Engineer: The target is the THUMP domain containing protein from Entamoeba histolytica.

Target sequence: MKSFEDNTIKHDEKDDIDQQLAKELEALKKKNFIYDTGVECMLYCEVPYDAIQVVSQLFDGAKKEGIVMKETQKIVPLQKVVMASSMEKLLKSVKDLLNEIHTEKYNTFAISYNCRHNSNYSRDIVIKNVADLMPKEWKVNLKDPDVTVMIEIFYRGLGVSFVEGEVLKKYNHFNIQRYIQSE

Starting minibinder: MRFDRPGVLIEATVPPELSPDEPFHEVLLAASSPLVRRLRILSADERRGRLRVELELRGGRTVTVEIRRRR

Predicted complex (target, then binder):
């Protein structure tokens, strides 16, 4: 039997990756890849791996190189993103992320809630229901929490992240302009 | 747009096609490639409109990309 697919050298992962990357870099030059959210001046860009890591590396590099952000204010990482259609989907997204982290490392939390161009959610109801999902051992600390549950609603999109307090402090709550200027 | 993947939400004061930060936003687009697992800004020259970015691919290889301002 002819093993055409077994020719690992010419069909191996390396060759395919180089060709795919070249295609994606060429598409980048067309400059139409950041998606409108439906909220003016708010854009969304999917990342296929750790969104907090991507934002952290971007912030660190920008500050190291002294990049001046003239019009970009915030760049917020979202670990779980779903359609903003129901409280059930919001709460499931929070629960799923909670199951993926080591909750025993933290004692305190806060909830950050921002909603633009969406009337399906009540701030007070969301905060209460999300707080009810947190481990019973976690206490609220609005000043200096060990972890913040970030909830971002932007028209049809809803994103959630669990962000360590040290990370939020380090990056000035993901305000790139403030971070670059800080010392 | 279908919202079912992790990502980055960008808040700006102008639409992206009018923003002088356009080259920086293009770094985010490179990070959105499924082939990339990490990125690092190596250098920036805003006067010349150039950014050099290192991309680490899933196979462990690194690639340096230069992004230039078109305007």
């Amino acid at each position: 039997m002819k093993s055409f697919e077994d020719n690992t050298i010419k069909h191996d992962e390396k060759d395919d990756i180089d060709q795919q990357l070249a295609k994606e870099l060429e598409a980048l030059k067309k400059k139409n890849f950041i998606y409108d959210t439906g909220v003016e001046c708010m854009l969304y860009c999917e990342v296929p791996y750790d969104a907090i890591q991507v934002v952290s590396q971007l912030f660190d590099g920008a500050k190291k190189e002294g990049i001046v952000m003239k019009e970009t204010q915030k760049i917020v990482p979202l670990q779980k993103v779903v359609m903003a259609s129901s409280m059930e989907k919001l709460l499931k997204s929070v629960k799923d992320l909670l199951n993926e982290i080591h909750t025993e490392k933290y004692n305190t939390f806060a909830i950050s809630y921002n909603c633009r161009h969406n009337s399906n959610y009540s701030r007070d109801i969301v905060i209460k229901n999300v707080a009810d999902l947190m481990p019973k051992e976690w206490k609220v600390n609005l000043k200096d929490p060990d972890v913040t549950v970030m909830i971002e609603i932007f028209y049809r999109g809803l994103g959630v992240s669990f962000v360590e307090g040290e990370v939020l402090k380090k990056y000035n709550h993901f305000n790139i302009q403030r971070y670059i200027q800080s010392e | 747009m279908r919202f079912d993947r992790p990502g980055v939400l960008i808040e700006a004061t102008v639409p992206p096609e009018l923003s002088p930060d356009e080259p920086f936003h293009e770094v985010l687009l490179a990070a959105s490639s499924p082939l990339v697992r990490r990125l690092r800004i190596l250098s920036a020259d805003e006067r010349r409109g150039r950014l050099r970015v290192e991309l680490e691919l899933r196979g462990g290889r690194t690639v340096t990309v230069e992004i230039r301002r078109r305007r």

Analyst: All structures and effects on binding here are computed estimates, untested by experiment.

Engineer: Is Leu39Phe predicted to improve on the starting binder?

Analyst: Yes, an improvement, and it becomes the incumbent. On the binder's second strand, Leu39 offers only a backbone hydrogen bond to target Gln57. Phenylalanine keeps that and packs against target Val54, Gln57 and Leu58, probably covering a hydrophobic patch that leucine leaves open.

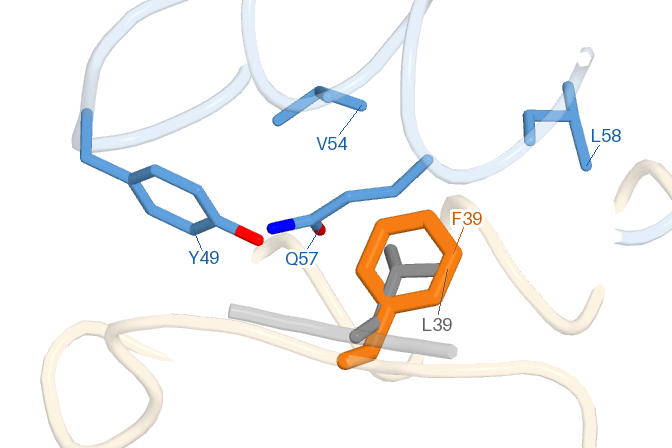
Leu39Phe near target Val54, Gln57 and Leu58, with the old side chain gray, the new one orange and target residues blue. The close-ups each come from a single predicted structure, whose polar contacts are dashed; the text follows the consensus of the predictions, so the two can differ.

Engineer: Would His25Ala be a gain or a loss for binding?

Analyst: A predicted loss. In the binder's helix, His25 grazes target Ile34 and Thr72, while alanine reaches only Ile34. Such light contacts explain little, though histidine may fill useful space.

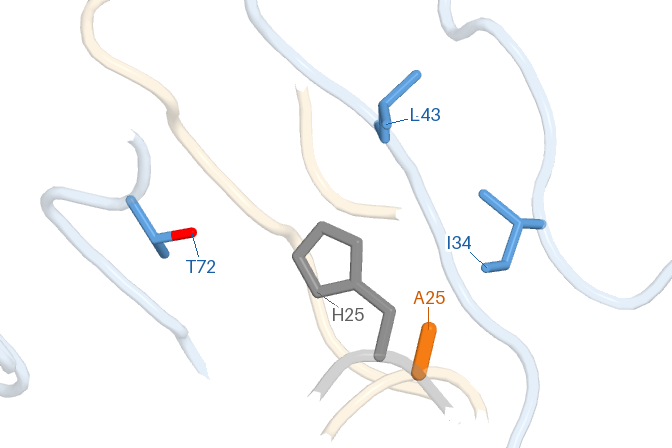
His25Ala near target Ile34, Leu43 and Thr72.

Engineer: Could Pro20Asn cost the binder some grip?

Analyst: No, the modelled grip tightens, so Asn20 is carried forward. The loop proline rests against target Lys70 and Glu71. Asparagine stays against Lys70 and hydrogen-bonds to Glu71 through both backbone and side chain. Proline lacks such donors, which may explain the gain.

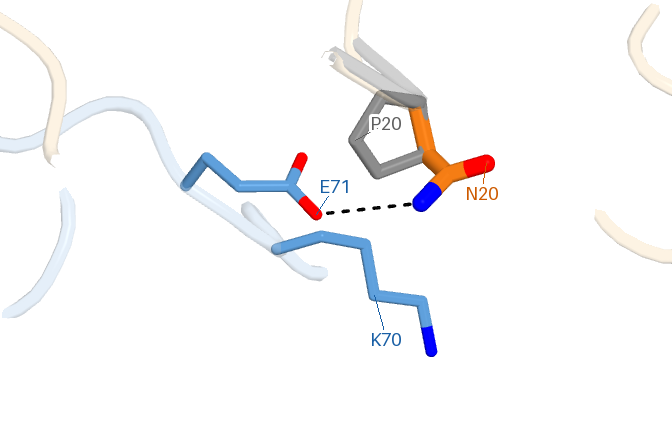
Pro20Asn beside target Lys70 and Glu71.

Engineer: Does Val65Ile improve on the incumbent?

Analyst: No, they are predicted to be roughly equal, and valine stays. On the binder's fourth strand, it just brushes target Leu25, and isoleucine finds no lasting contact.

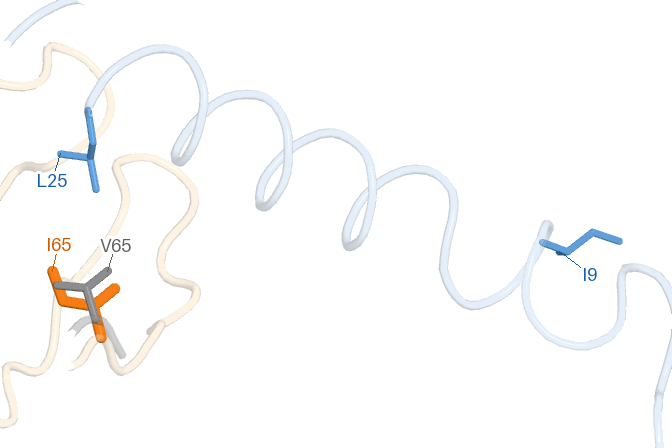
Val65Ile near target Ile9 and Leu25.

Engineer: Is Phe24Leu a gain or a loss?

Analyst: Neither, in the predictions, so phenylalanine remains. From the binder's helix, it contacts target Leu58, Ala62, Ile67, Met69, Ile75 and Ile176. Leucine keeps Leu58, Met69 and Ile75 and adds Thr72. This greasy pocket seems to need hydrophobic bulk more than an aromatic ring.

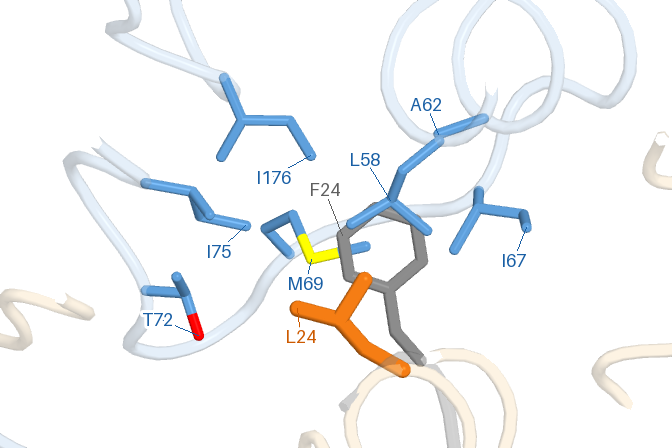
Phe24Leu among target Leu58, Ala62, Ile67, Met69, Thr72, Ile75 and Ile176.

Engineer: Might Asn20Ile loosen the hold?

Analyst: Yes, the computed hold loosens. Isoleucine retains the packing on target Lys70 and the backbone bond to Glu71, but cannot make asparagine's side-chain bond. Since proline also trails asparagine, this charged target loop appears to prefer a polar neighbor.

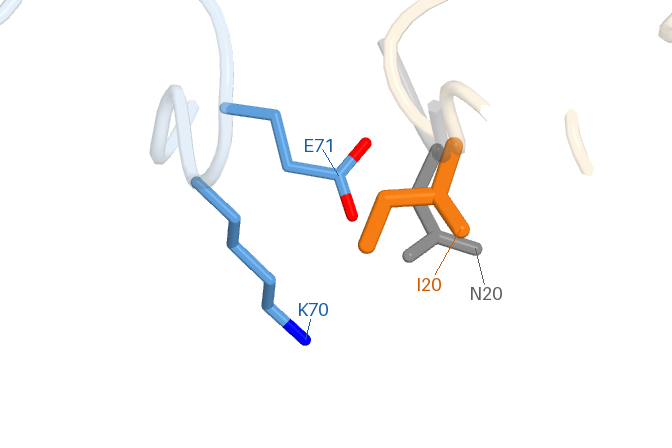
Asn20Ile beside target Lys70 and Glu71.

Engineer: Would Leu28Trp/Phe39Asn beat the incumbent?

Analyst: No, it is predicted to be a large step backward, and the binder shifts position. Its helix residue 28 leaves target Leu58 for Asn32 and Pro48, while Asn39 loses the ring's hold on target Val54, Gln57 and Leu58. Crowding at 28 or lost hydrophobic cover at 39 could be responsible; this round cannot separate them.

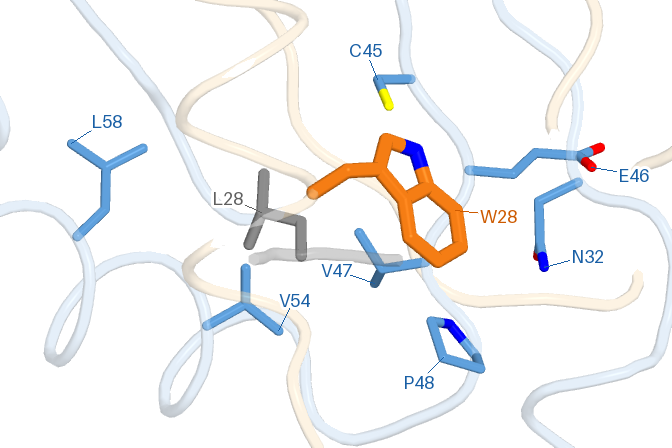
Leu28Trp with target Asn32, Pro48 and Leu58.

Engineer: Would Glu11Leu/Glu46Arg help or hurt?

Analyst: It hurts badly in the model. On the binder's first strand, Glu11 forms a salt bridge with target Arg116 and pairs its backbone with Gln73 and Lys74. Leucine loses these, pairing with target Leu43 and touching Ile75 instead. Binder loop residue 46, previously skimming target Ile67 and Val68, now bonds to Val68's backbone but brings positive charge against Lys70. Either electrostatic change could contribute.

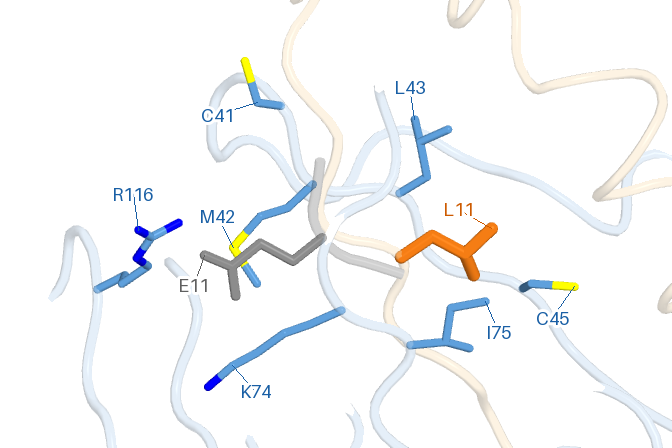
Glu11Leu with target Leu43, Lys74, Ile75 and Arg116.

Engineer: Could Arg70Trp weaken the grip?

Analyst: Yes, the predicted grip weakens. Neither side chain, near the binder's C-terminus, touches the target consistently, so the contacts offer no explanation.

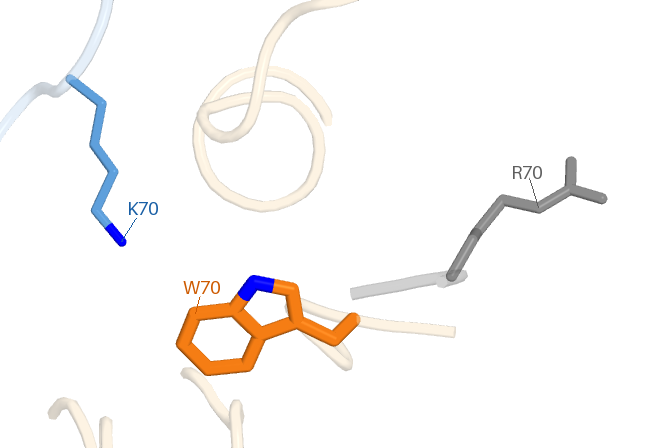
Arg70Trp near target Lys70, with the old binder overlaid on the new pose.

Engineer: Is Leu51Ser an improvement?

Analyst: No, a predicted step backward. On the binder's third strand, leucine has a glancing contact with target Ile67 that serine lacks. Binder His25 also loses a hydrogen bond to target Thr72, and binder Arg61 a salt bridge to target Asp15, so the effect may be indirect.

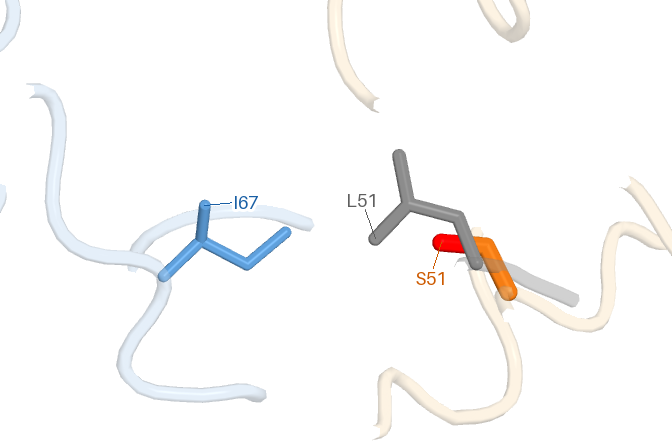
Leu51Ser near target Ile67.

Engineer: Does Arg70Lys bring a gain or a loss?

Analyst: Neither, as computed, and arginine stays. Lysine likewise makes no steady target contact. Given the tryptophan result, this position may prefer a flexible, charged side chain.

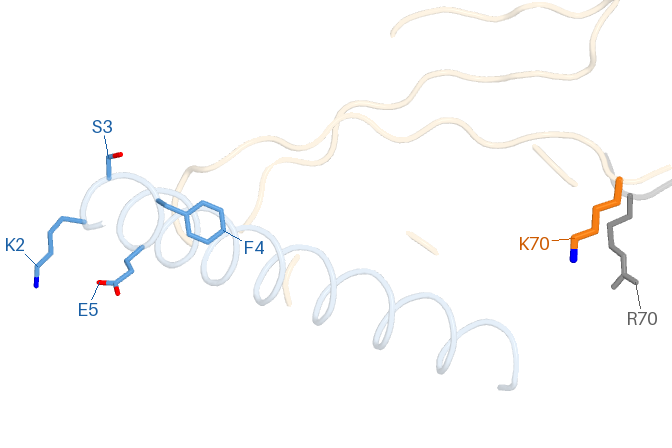
Arg70Lys near target Lys2, Ser3, Phe4 and Glu5.

Engineer: Could Glu22Pro cost some hold on the target?

Analyst: No, the predicted hold strengthens, making this the incumbent. Just before the binder's helix, glutamate has no stable target contact, whereas proline nestles against target Ile67 and Met69. Its nonpolar ring suits them and may also stiffen the loop. The gain comes despite binder Asn20 losing its side-chain bond to target Glu71.

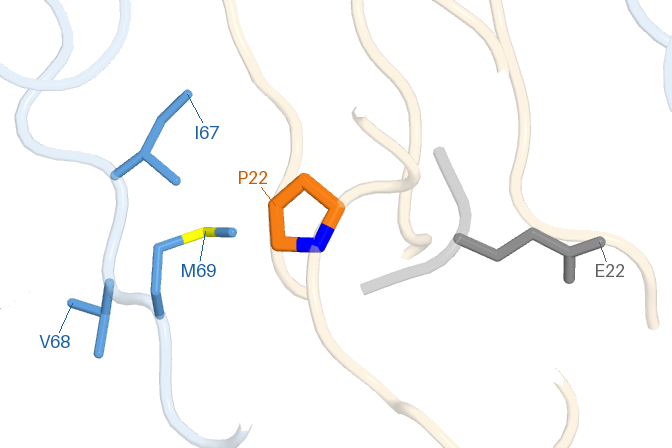
Glu22Pro by target Ile67, Val68 and Met69, with the old binder overlaid on the new pose.

Engineer: Does Ala12Ser/Leu29Gln outdo the incumbent?

Analyst: Yes, it is a predicted improvement, and both substitutions are kept. Strand residue 12 retains its backbone pairing with target Cys41. In the binder's helix, Leu29 lies against target Phe4 and Phe33; glutamine packs with Phe33 and Ile34 and hydrogen-bonds to the backbones of Lys31 and Phe33. An amide suits exposed backbone, but neither substitution appears alone, so the credit is uncertain.

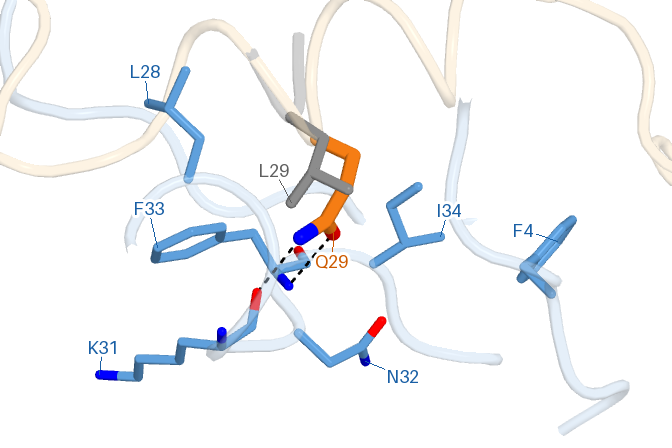
Leu29Gln with target Phe4, Lys31, Phe33 and Ile34.

Engineer: Would Leu28Arg be a gain or a loss?

Analyst: A large predicted loss. Binder Leu28 sits against target Cys45 and Leu58, and with arginine the complex has no reliable modelled arrangement. A long, charged side chain probably fits this nonpolar site poorly.

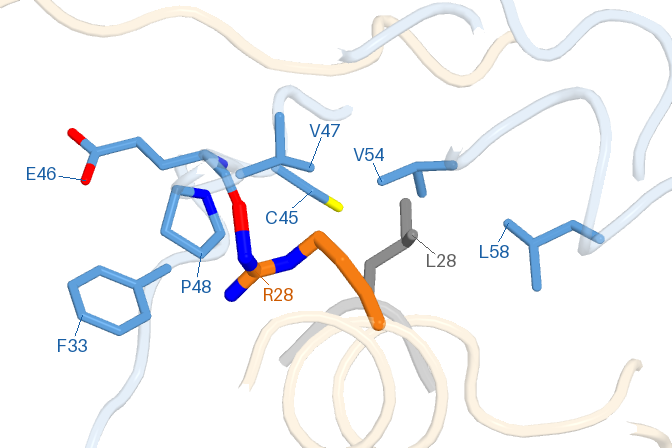
Leu28Arg with target Cys45, Val47, Val54 and Leu58.

Engineer: Might Leu9Glu/Arg37Phe loosen the grip?

Analyst: Yes, the modelled grip loosens. On the binder's first strand, Leu9 contacts target Met42, Tyr44, Leu78, Glu152 and Phe154. Glutamate keeps the backbone pairing with target Val76, but loses Tyr44, Leu78 and Phe154 and puts negative charge beside Glu152. Binder residue 37 only skims target Tyr49 either way, so position 9 is the likelier cause, though it is not isolated.

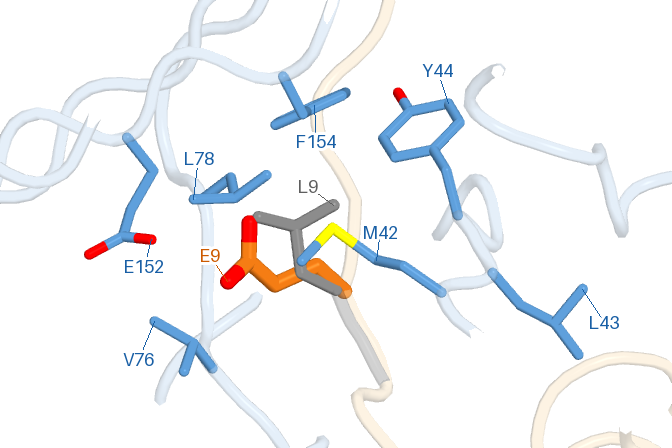
Leu9Glu among target Met42, Tyr44, Val76, Leu78, Glu152 and Phe154.

Engineer: Is Arg2Asp/Ser32Leu better than the incumbent?

Analyst: No, it is predicted to be far worse. At the end of the binder's helix, Ser32 touches target Phe33 and hydrogen-bonds to Glu46's backbone. Leucine trades that bond for packing on Glu46, Val47 and Pro48, and binder Leu28 loses target Leu58. Near the binder's N-terminus, Asp2 removes Arg2's like-charge approach to target Lys31 but gains no contact. Bulk at 32 may displace the helix, although Asp2 could also matter.

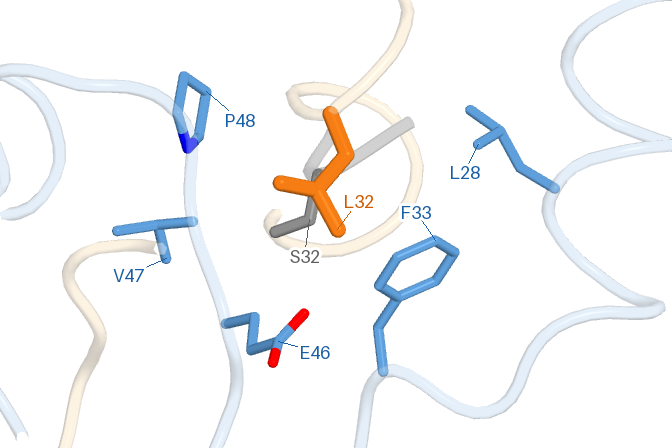
Ser32Leu with target Phe33, Glu46, Val47 and Pro48.

Engineer: Would Arg2Lys/Ser32Trp help or hurt binding?

Analyst: It hurts, in the predictions, so the incumbent stands. Binder Lys2 moves from target Lys31 to graze Met83. Trp32 spreads over target Leu28, Phe33, Glu46, Val47 and Pro48, again sacrificing serine's hydrogen bond. That shared loss may outweigh the extra packing, but position 2 changes in both rounds, leaving the cause open.

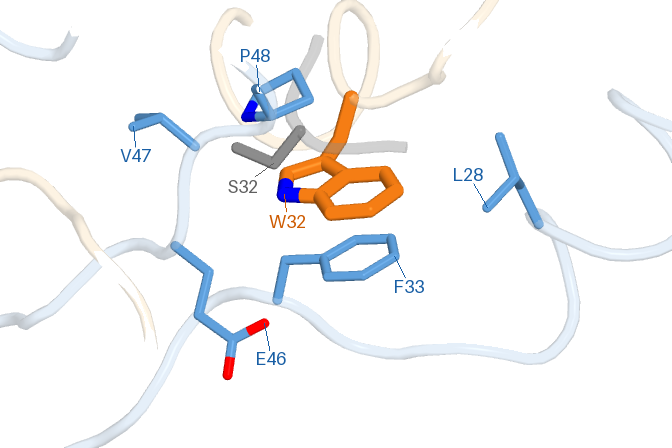
Ser32Trp with target Leu28, Phe33, Glu46, Val47 and Pro48.

Engineer: Which design comes out best overall?

Analyst: The one carrying Ala12Ser/Pro20Asn/Glu22Pro/Leu29Gln/Leu39Phe. It is predicted to bind far better than the start, with a confidently modelled interface.

Final sequence: MRFDRPGVLIESTVPPELSNDPPFHEVLQAASSPLVRRFRILSADERRGRLRVELELRGGRTVTVEIRRRR

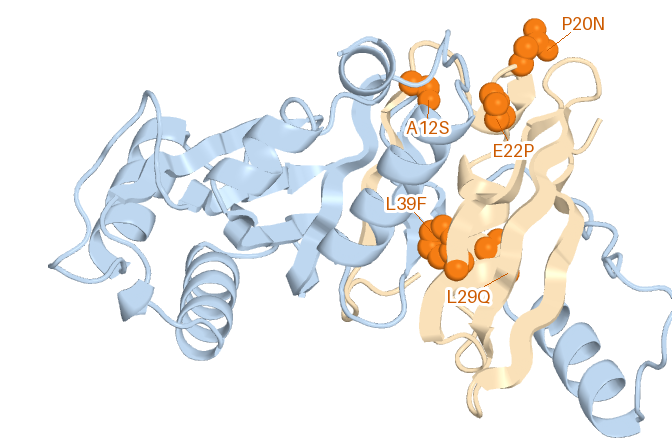
The final complex, with the target pale blue, the binder pale orange and side chains that differ from the start as orange spheres.

Engineer: What does this target want from a binder?

Analyst: The predictions favor a binder whose first strand pairs with the target's strands on both sides, with hydrophobic Leu9 against target Met42, Tyr44 and Phe154, and acidic Glu11 facing target Arg116. They also favor nonpolar cover around target Leu58, Ile67 and Met69: proline at binder position 22, phenylalanine or leucine at 24, leucine at 28 and phenylalanine at 39.

Polar side chains appear to suit places where the target offers hydrogen-bond partners: Asn20 near target Glu71 and, less certainly, Gln29 and Ser32 against target backbone.

The predictions disfavor arginine at binder position 28, shrinking His25 or Leu51, and tryptophan at 70. Paired substitutions suggest, more tentatively, avoiding negative charge at 9, losing the acid at 11, positive charge at 46, and added bulk at 28 or 32.